# Designing an antibody against IscX

The target is the Fe-S cluster assembly protein IscX from Bacteroidota: MNHFEPPIKWSDHEDVAMALYEKFGDDFTEAKIYRIRFTELIDWVLSLPNFEGTREQANEGHLEQIQAKWVYEWRDNQ

The starting antibody Fv, numbered sequentially along each chain: VH: QVQLVQSGAEVKKPGASVKVSCKAFGYTFTNYNIHWVRQAPGQGLEWVGWIDFNSGETNYAQKFQGRVTMTRDTSISTAYMELSRLRSDDTAVYYCARMGVFDEDAHIWGQGTMVTVSS VL: DIQMTQSPSSVSASVGDRVTIACRASESTFGILNWYQQRPGKAPQLLIYAASLLHSGVPSRFSGSGSGTDFTLTINSLQPEDFATYYCQQRYDGFYTFGGGTKLEIK

The two are predicted to dock like this:
């Protein structure tokens, strides 16, 4: 099923972070976000609707940016 | 256990180049950045840049742009930093490091490589 | 580029004292602020990540706080092994910046 929005990629850090915040909600707190292992975060991003990317394209820099933007998204919605 | 082991100390004259190596042992996430940080004697830490070990993409601090080149050889799990047109104020210990925060066990520093630039 | 200003540049204290070290970023960012400890002749080691979270194995006498542009590292009840230099470090847009460091010396 096609979505109305463009696909999101590893480099779309804000869009990925918004999708993760929508998925996990307020109970997945700032402290929990910073304790995620790389393999967990990669699996969750690859599972997002409208995500186009591969595990091999996952990069430590992308993951760190996504984590930071997710913390900001969580903070901004408190 | 992840470990970063660096090449030995270097003594260079002004105007020369130096190439420092950083070999990774143990657990390896396939797409990690290796950072280079230097510390002149008695001074603070100064970030030089990073290299994405898988893609070879680099990002350098503005101060070093044009003089530093970071490379890697994935077949031997080794990253390199080359600094050209050396000056006496490039005398420092040069560290390689992983500075990620996701995986606490992957936050590690090499032992450092002393580079001395003198006439 | 983000500038990180640490204060004080040095502090003398005794075992058992409480010490607070400040770090100020020139801009408010989404970057992650970390604190590092460096003992003489050794590579830096991570103490605190994401402003307030202790790295594995770090004693609870260390704590971090702050957000936006103003951050602090607090050491309660100093121990002999805590005499070292402390650096804050922030990431912004793929660039990394260390503060100038705070040397903690025995009084």
């Amino acid at each position: 099923m096609n979505h109305f929005e463009p696909p999101i990629k590893w480099s779309d850090h804000e869009d990925v972070a918004m999708a993760l915040y929508e998925k996990f909600g307020d109970d997945f707190t700032e402290a929990k976000i910073y304790r995620i292992r790389f393999t967990e975060l990669i699996d969750w991003v690859l599972s997002l609707p409208n995500f186009e990317g591969t595990r091999e394209q996952a990069n430590e820099g992308h993951l760190e940016q996504i984590q930071a933007k997710w913390v900001y998204e969580w903070r901004d919605n408190q | 256990q992840v470990q970063l082991v660096q090449s030995g100390a270097e003594v260079k004259k002004p105007g020369a180049s130096v190439k420092v190596s950083c070999k990774a042992f143990g657990y390896t996430f396939t797409n990690y950045n290796i950072h280079w940080v230097r510390q002149a004697p008695g001074q603070g830490l100064e970030w030089v840049g990073w290299i994405d070990f898988n893609s070879g993409e680099t990002n350098y601090a503005q101060k070093f742009q044009g003089r530093v080149t970071m490379t890697r050889d994935t077949s031997i799990s080794t990253a390199y930093m080359e600094l050209s047109r050396l000056r006496s104020d490039d005398t420092a210990v040069y560290y390689c490091a992983r500075m990620g925060v996701f995986d606490e066990d992957a936050h590690i520093w090499g032992q450092g490589t002393m580079v001395t630039v003198s006439s | 580029d983000i500038q990180m200003t640490q204060s004080p540049s040095s502090v003398s204290a005794s075992v058992g004292d409480r010490v607070t070290i400040a770090c100020r970023a020139s801009e408010s960012t989404f970057g992650i602020l970390n604190w590092y400890q460096q003992r003489p002749g050794k590579a830096p080691q991570l103490l605190i990540y994401a402003a307030s979270l202790l790295h594995s194995g770090v004693p609870s006498r260390f704590s971090g706080s702050g957000s936006g542009t103003d951050f602090t590292l607090t050491i309660n009840s100093l121990q002999p092994e805590d005499f070292a230099t402390y650096y804050c470090q922030q990431r912004y847009d793929g660039f990394y910046t260390f503060g100038g460091g705070t040397k903690l010396e025995i009084k």

Every structure and binding outcome here is a computer prediction, not a measurement.

## Heavy-chain Phe102 and the surrounding loops

The first design makes heavy-chain Asn33Leu/Asp52Leu/Phe102Leu. Originally, the Asn33 backbone hydrogen-bonds to target Glu60, Asp52 bonds to target Asn59, and Phe102 nestles among target Phe38, Leu41, Leu63, Glu64 and Gln67. Computed binding hardly moves, so the start remains the working design. Leu33 keeps the backbone bond, Leu52 rests against Asn59, and Leu102 preserves most of the ring's contacts, suggesting that leucines can stand in here.

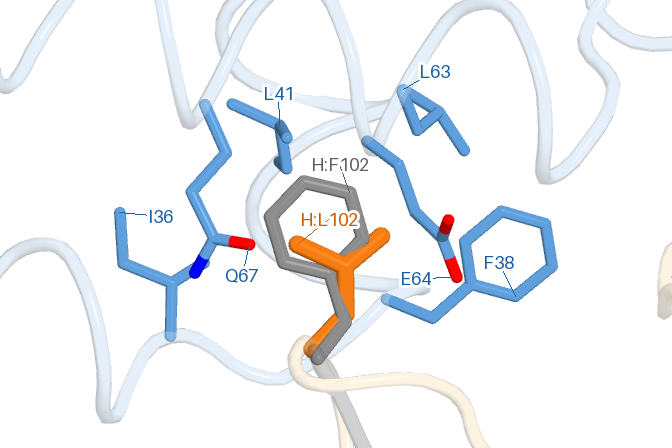
Heavy-chain Phe102Leu beside target Phe38 and Leu63, with the old side chain gray, the new one orange and target residues blue. These views use one predicted model apiece and draw its polar contacts as dashes; the description keeps to bonds found in a majority of the models.

Next comes heavy-chain Arg98Pro/Phe102Gly with light-chain Phe30Asn. Arg98 forms a salt bridge with target Glu60, Phe102 covers the target's Phe38 patch, and Phe30 leans on target Tyr72. The modelled interface deteriorates. No reliable pose emerges, plausibly because a charge pair and both rings disappear together.

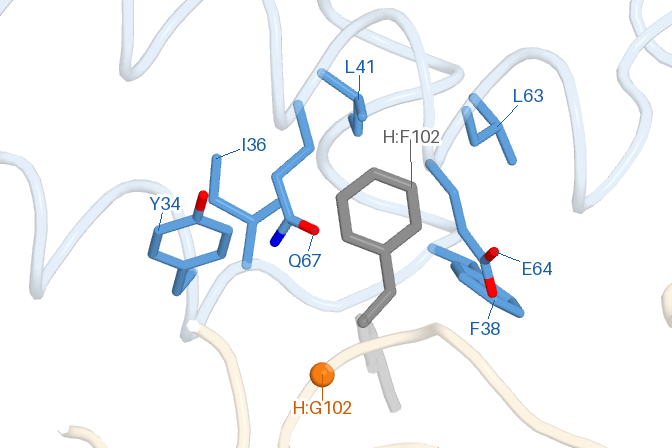
Heavy-chain Phe102Gly, overlaid on the earlier pose, near target Phe38 and Leu41.

Heavy-chain Asn33Gly joins light-chain Leu53Val/Arg91Leu/Tyr96Asn. Asn33 bonds to target Glu60 and Leu53 touches target Tyr34, while Arg91 and Tyr96 hydrogen-bond to target Glu64, the arginine adding a salt bridge. Computed binding goes down. The binder's placement is uncertain, but Glu64 may be left short of polar partners.

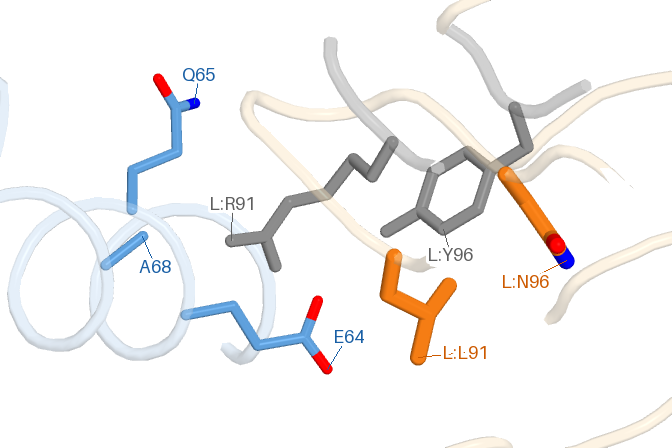
Light-chain Arg91Leu/Tyr96Asn with target Glu64, Gln65 and Ala68.

Heavy-chain Phe102Leu with light-chain Arg91Lys alters two residues that contact target Glu64. The result is a predicted loss, without a dependable pose. Since Leu102 is tolerated in the first design, suspicion falls on lysine, which keeps arginine's charge but lacks its broad hydrogen-bonding group.

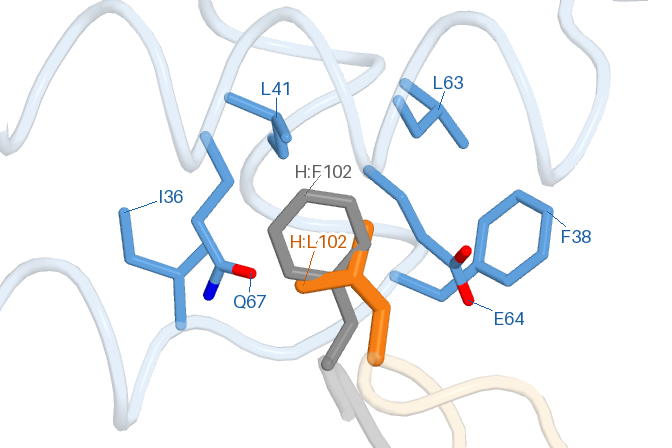
Heavy-chain Phe102Leu among target Phe38, Leu63 and Glu64.

Heavy-chain Phe29Asp/Tyr32His/Arg98Asn/Phe102Val follows. Both phenylalanines touch target Phe38, while Tyr32 and Arg98 meet target Glu60. This design is less likely to bind, by the model. Its contacts are unresolved, though reduced hydrophobic cover and the missing salt bridge could both matter.

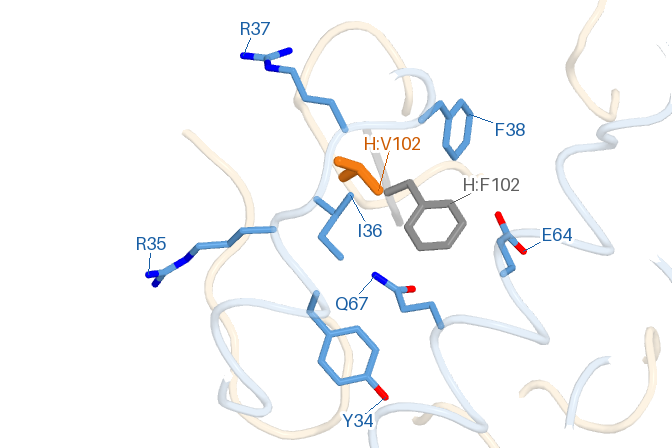
Heavy-chain Phe102Val, superimposed on the earlier pose, near target Tyr34 and Phe38.

Another design combines heavy-chain Asn33Asp/Val101Ile/Phe102Leu with light-chain Phe30Asp. On the target, Asn33 meets Glu60, Val101 grazes Tyr34, Glu64 and Gln67, Phe102 covers Phe38, and Phe30 touches Tyr72. Predicted binding holds level. Asp30 gains a salt bridge to target Lys69 and the Ile101 backbone bonds to target Glu64, but light-chain Tyr96 releases that glutamate, so the changes may cancel.

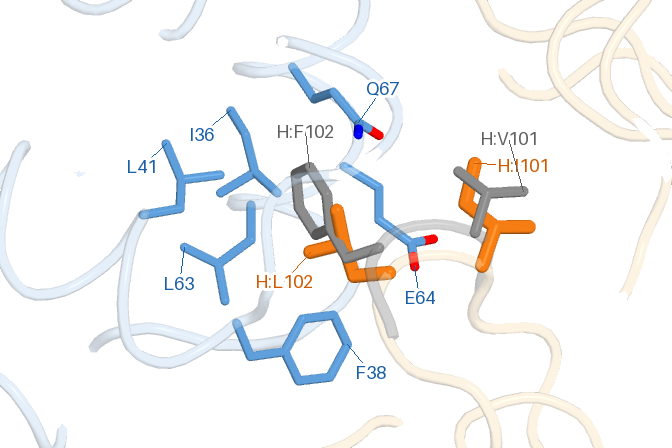
Heavy-chain Val101Ile/Phe102Leu with target Phe38, Glu64 and Gln67.

Heavy-chain Phe102Leu now accompanies light-chain Phe30Asp/Arg91Tyr, replacing partners of target Phe38, Tyr72 and Glu64, respectively. The model sees little difference. Tyr91 lies against target Gln65, Asp30 pairs with target Lys69, and the heavy-chain Val101 backbone bonds to Glu64, perhaps compensating for the lost arginine.

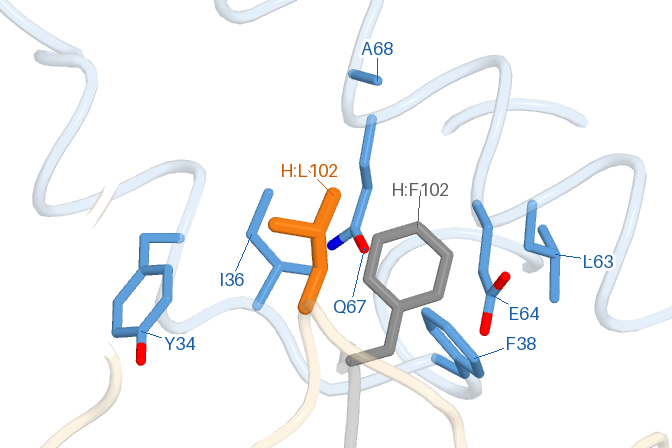
Heavy-chain Phe102Leu near target Tyr34, Phe38 and Gln67.

Heavy-chain Val101Ile/Asp103Glu lengthens two side chains that only skim the target, around Gln67 and Phe38 respectively. Computed binding stays about the same. Ile101 now presses on Gln67 and heavy-chain Glu104 reaches target Arg37 and Phe38, but the heavy-chain Arg98 salt bridge breaks, possibly offsetting those additions.

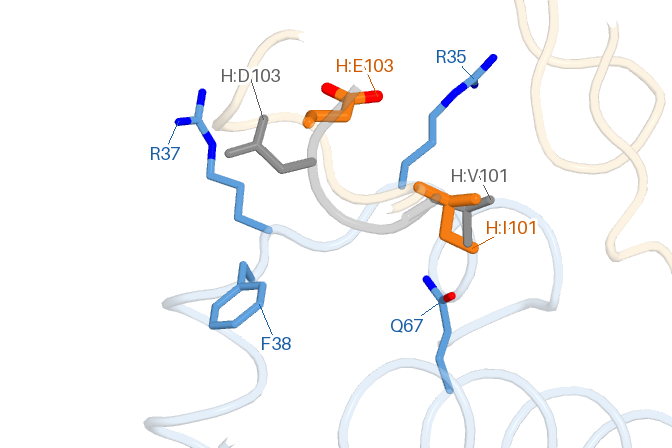
Heavy-chain Val101Ile/Asp103Glu beside target Arg35, Phe38 and Gln67.

## Around target Glu60, Glu64 and Tyr72

Light-chain Phe30Ile/Arg91Tyr replaces the ring against target Tyr72 and the arginine paired with target Glu64. The modelled interface improves greatly, and this becomes the working design. Ile30 and Tyr91 pack against those same residues. In the heavy chain, His35 gains a hydrogen bond to target Glu60 and the Val101 backbone gains one to Glu64, while Arg98 loses its salt bridge and Phe102 leaves target Phe38 and Leu41.

Glu64 apparently does well with packing and backbone hydrogen bonds in place of a positive partner. Tyr91 has already appeared without a gain, so the benefit may depend on pairing it with Ile30 or retaining Phe102.

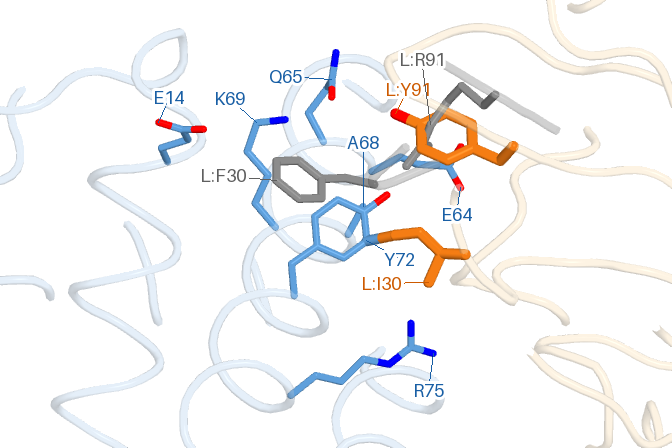
Light-chain Phe30Ile/Arg91Tyr with target Glu64, Lys69 and Tyr72.

On this base comes heavy-chain Asn33Arg/Gly100Asn/Val101Asn with light-chain Ala50Leu. The Asn33 and Val101 backbones bond to target Glu60 and Glu64, Gly100 brushes both, and Ala50 touches target Tyr34. Computed binding drops sharply. With no trustworthy pose, crowding by the larger side chains is only a guess.

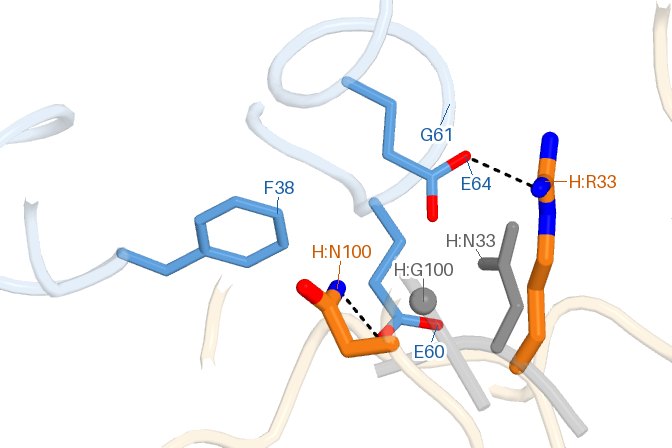
Heavy-chain Asn33Arg/Gly100Asn near target Glu60 and Glu64.

Heavy-chain Asn31Thr/Val101Glu/Asp105Ala is next. Asn31 bonds to the target backbone at Ala58 and Glu60, Val101 bonds to target Glu64, and Asp105 pairs with target Arg37. The predicted loss is large, and the pose is unclear. Alanine cannot keep the salt bridge, and Glu101 may be repelled by Glu64.

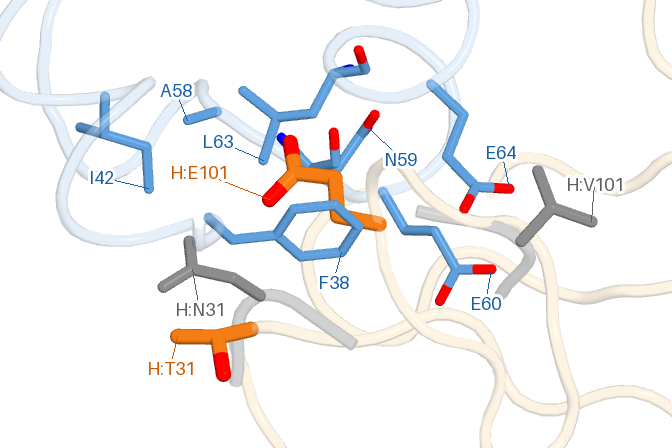
Heavy-chain Asn31Thr/Val101Glu, placed on the earlier pose, near target Ala58, Glu60 and Glu64.

Heavy-chain Asn31Asp/Glu57Tyr/Phe102Asn comes with light-chain Tyr91Thr. Asn31 holds the target backbone, Glu57 grazes target Asn59, and both rings press on target Glu64. The modelled interface deteriorates badly. Asp31 trades its hydrogen bonds for contact with target Ile42, Asn102 moves to target Phe38, Tyr57 finds no lasting partner, and Thr91 scarcely reaches Glu64. Loosening both the backbone and Glu64 contacts probably contributes.

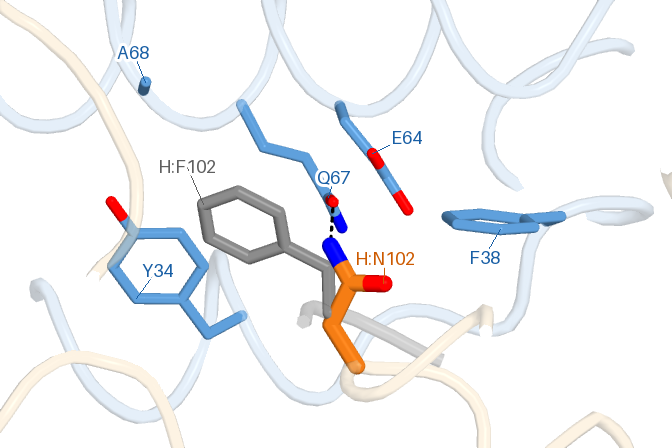
Heavy-chain Phe102Asn among target Tyr34, Phe38 and Glu64.

Heavy-chain Asn31Arg joins light-chain Leu53Met/Tyr91Ile/Asp93Ser. On the target, Asn31 bonds to Ala58 and Glu60, Leu53 skims Tyr34 and Arg35, Tyr91 covers Glu64, and Asp93 bonds to Gln65. By the model, binding becomes far less likely. Met53 reaches Arg35, but the Ala58 and Gln65 bonds vanish, as does the heavy-chain Val101 bond to Glu64. The new packing seems insufficient to replace them.

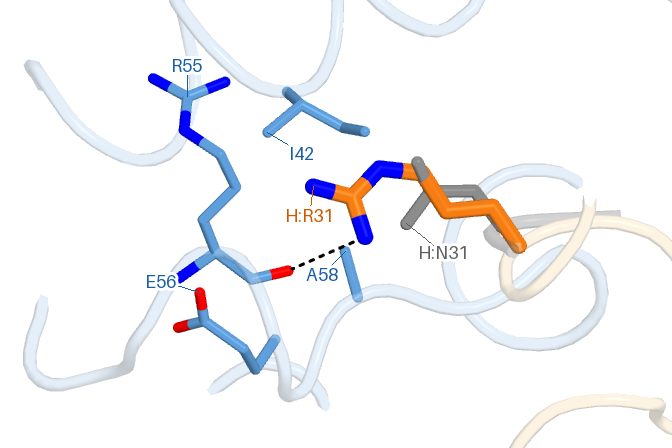
Heavy-chain Asn31Arg beside target Glu56 and Ala58.

## The light-chain edge at target Gln65 and Lys69

Heavy-chain Phe29Glu/Asn33Leu is combined with light-chain Tyr91Ser/Tyr92Asp. Phe29 now has no consistent partner, Asn33 meets target Glu60, Tyr91 covers target Glu64, and Tyr92 brushes target Tyr72. Computed binding goes up, and all these edits enter the working design.

The pose shifts: Ser91 hydrogen-bonds to target Gln65, Asp92 forms a salt bridge with target Lys69, and Leu33 rests on target Asn59 and Gly61. The light-chain Gly31 backbone bonds to Tyr72 and heavy-chain Arg98 regains Glu60, while Glu29 stays unengaged. Better polar pairing plausibly outweighs the contacts given up, including the heavy-chain His35 bond.

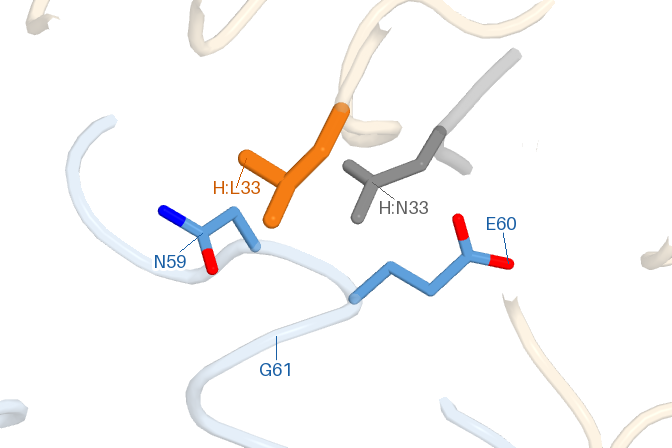
Heavy-chain Asn33Leu with target Asn59, Glu60 and Gly61.

Heavy-chain Phe102His with light-chain Asp92Ala changes the ring lying on target Tyr34, Glu64 and Gln67 and the acid paired with target Lys69. A large predicted loss follows. The binder shifts, His102 sits against target Phe38, and Ala92 holds Lys69 only through its backbone. Either the displaced ring or the missing charge could be responsible.

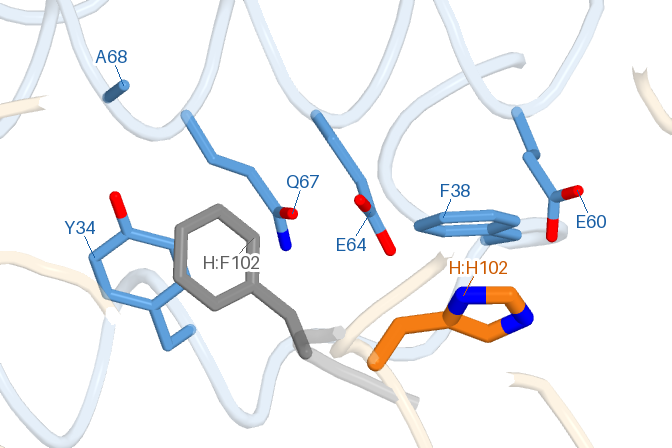
Heavy-chain Phe102His near target Tyr34, Phe38 and Glu64.

## The third heavy-chain loop

Heavy-chain Met99Thr/Phe102Leu accompanies light-chain Ile32Tyr. Met99 grazes target Glu64, Phe102 spans target Tyr34, Glu64 and Gln67, and Ile32 touches target Glu64 and Ala68. Computed binding falls steeply. Tyr32 adds a hydrogen bond to Gln67, but Leu102 moves to target Phe38 and light-chain Gly31 loses target Tyr72. This pose may depend more on Phe102 than the starting one does, or accommodate the bulky tyrosine poorly.

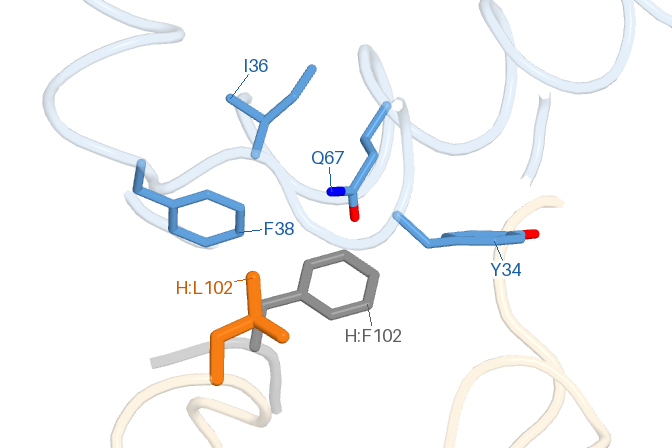
Heavy-chain Phe102Leu near target Tyr34 and Phe38, with the old binder overlaid on the new pose.

Heavy-chain Met99Leu/Gly100Ile/Asp103Asn changes residues that only brush target Glu64 and, for Gly100, Glu60 as well. The modelled interface improves, making this the working design. Ile100 packs against target Phe38, Glu60 and Glu64, while heavy-chain Asn31 and Leu33 add hydrogen bonds to target Ala58 and Glu60. Leu99 and Asn103 make little or no contact, so isoleucine filling a gap is the likeliest explanation, though it is never tested alone.

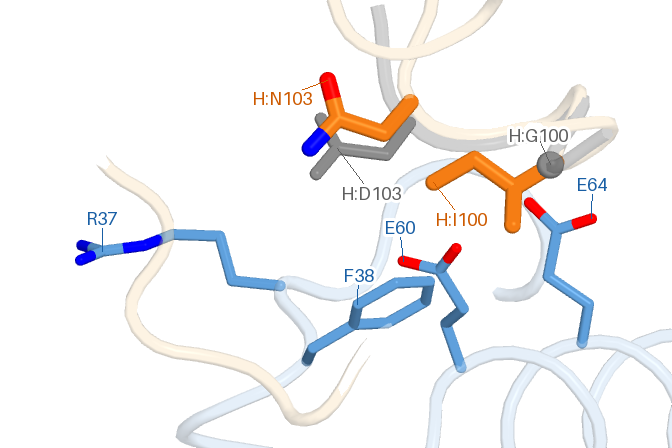
Heavy-chain Gly100Ile/Asp103Asn with target Phe38, Glu60 and Glu64.

## The whole interface

That design is the best overall, with predicted binding far above the start: VH: QVQLVQSGAEVKKPGASVKVSCKAFGYTETNYLIHWVRQAPGQGLEWVGWIDFNSGETNYAQKFQGRVTMTRDTSISTAYMELSRLRSDDTAVYYCARLIVFNEDAHIWGQGTMVTVSS VL: DIQMTQSPSSVSASVGDRVTIACRASESTIGILNWYQQRPGKAPQLLIYAASLLHSGVPSRFSGSGSGTDFTLTINSLQPEDFATYYCQQSDDGFYTFGGGTKLEIK

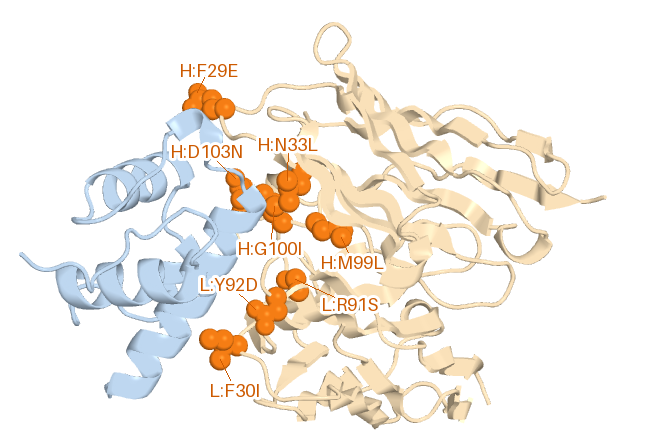
The final complex, with the target pale blue, the binder pale orange and side chains that differ from the start as orange spheres.

The predictions favor hydrophobic packing at the center of this site, supported by backbone hydrogen bonds. Heavy-chain Ile100 covers target Phe38, Phe102 lies on target Tyr34 and Gln67, and the Val101 and Phe102 backbones bond to target Glu64, which appears not to need a salt bridge. Nearby, heavy-chain Asn31 supplies a small amide to the target backbone around Ala58, and Arg98 offers a positive charge to target Glu60.

On the light chain, they favor aliphatic Ile30 and Ile32 against target Tyr72 and Ala68, a small polar Ser91 at target Gln65, and acidic Asp92 and Asp93 beside target Lys69.

Because the edits come in groups, the cautions are inferences. The predictions argue against replacing heavy-chain Asn31, making heavy-chain Val101 polar, or removing those light-chain acids. They also favor keeping heavy-chain Phe102: leucine is sometimes tolerated there, but smaller or more polar replacements appear only in designs with predicted losses.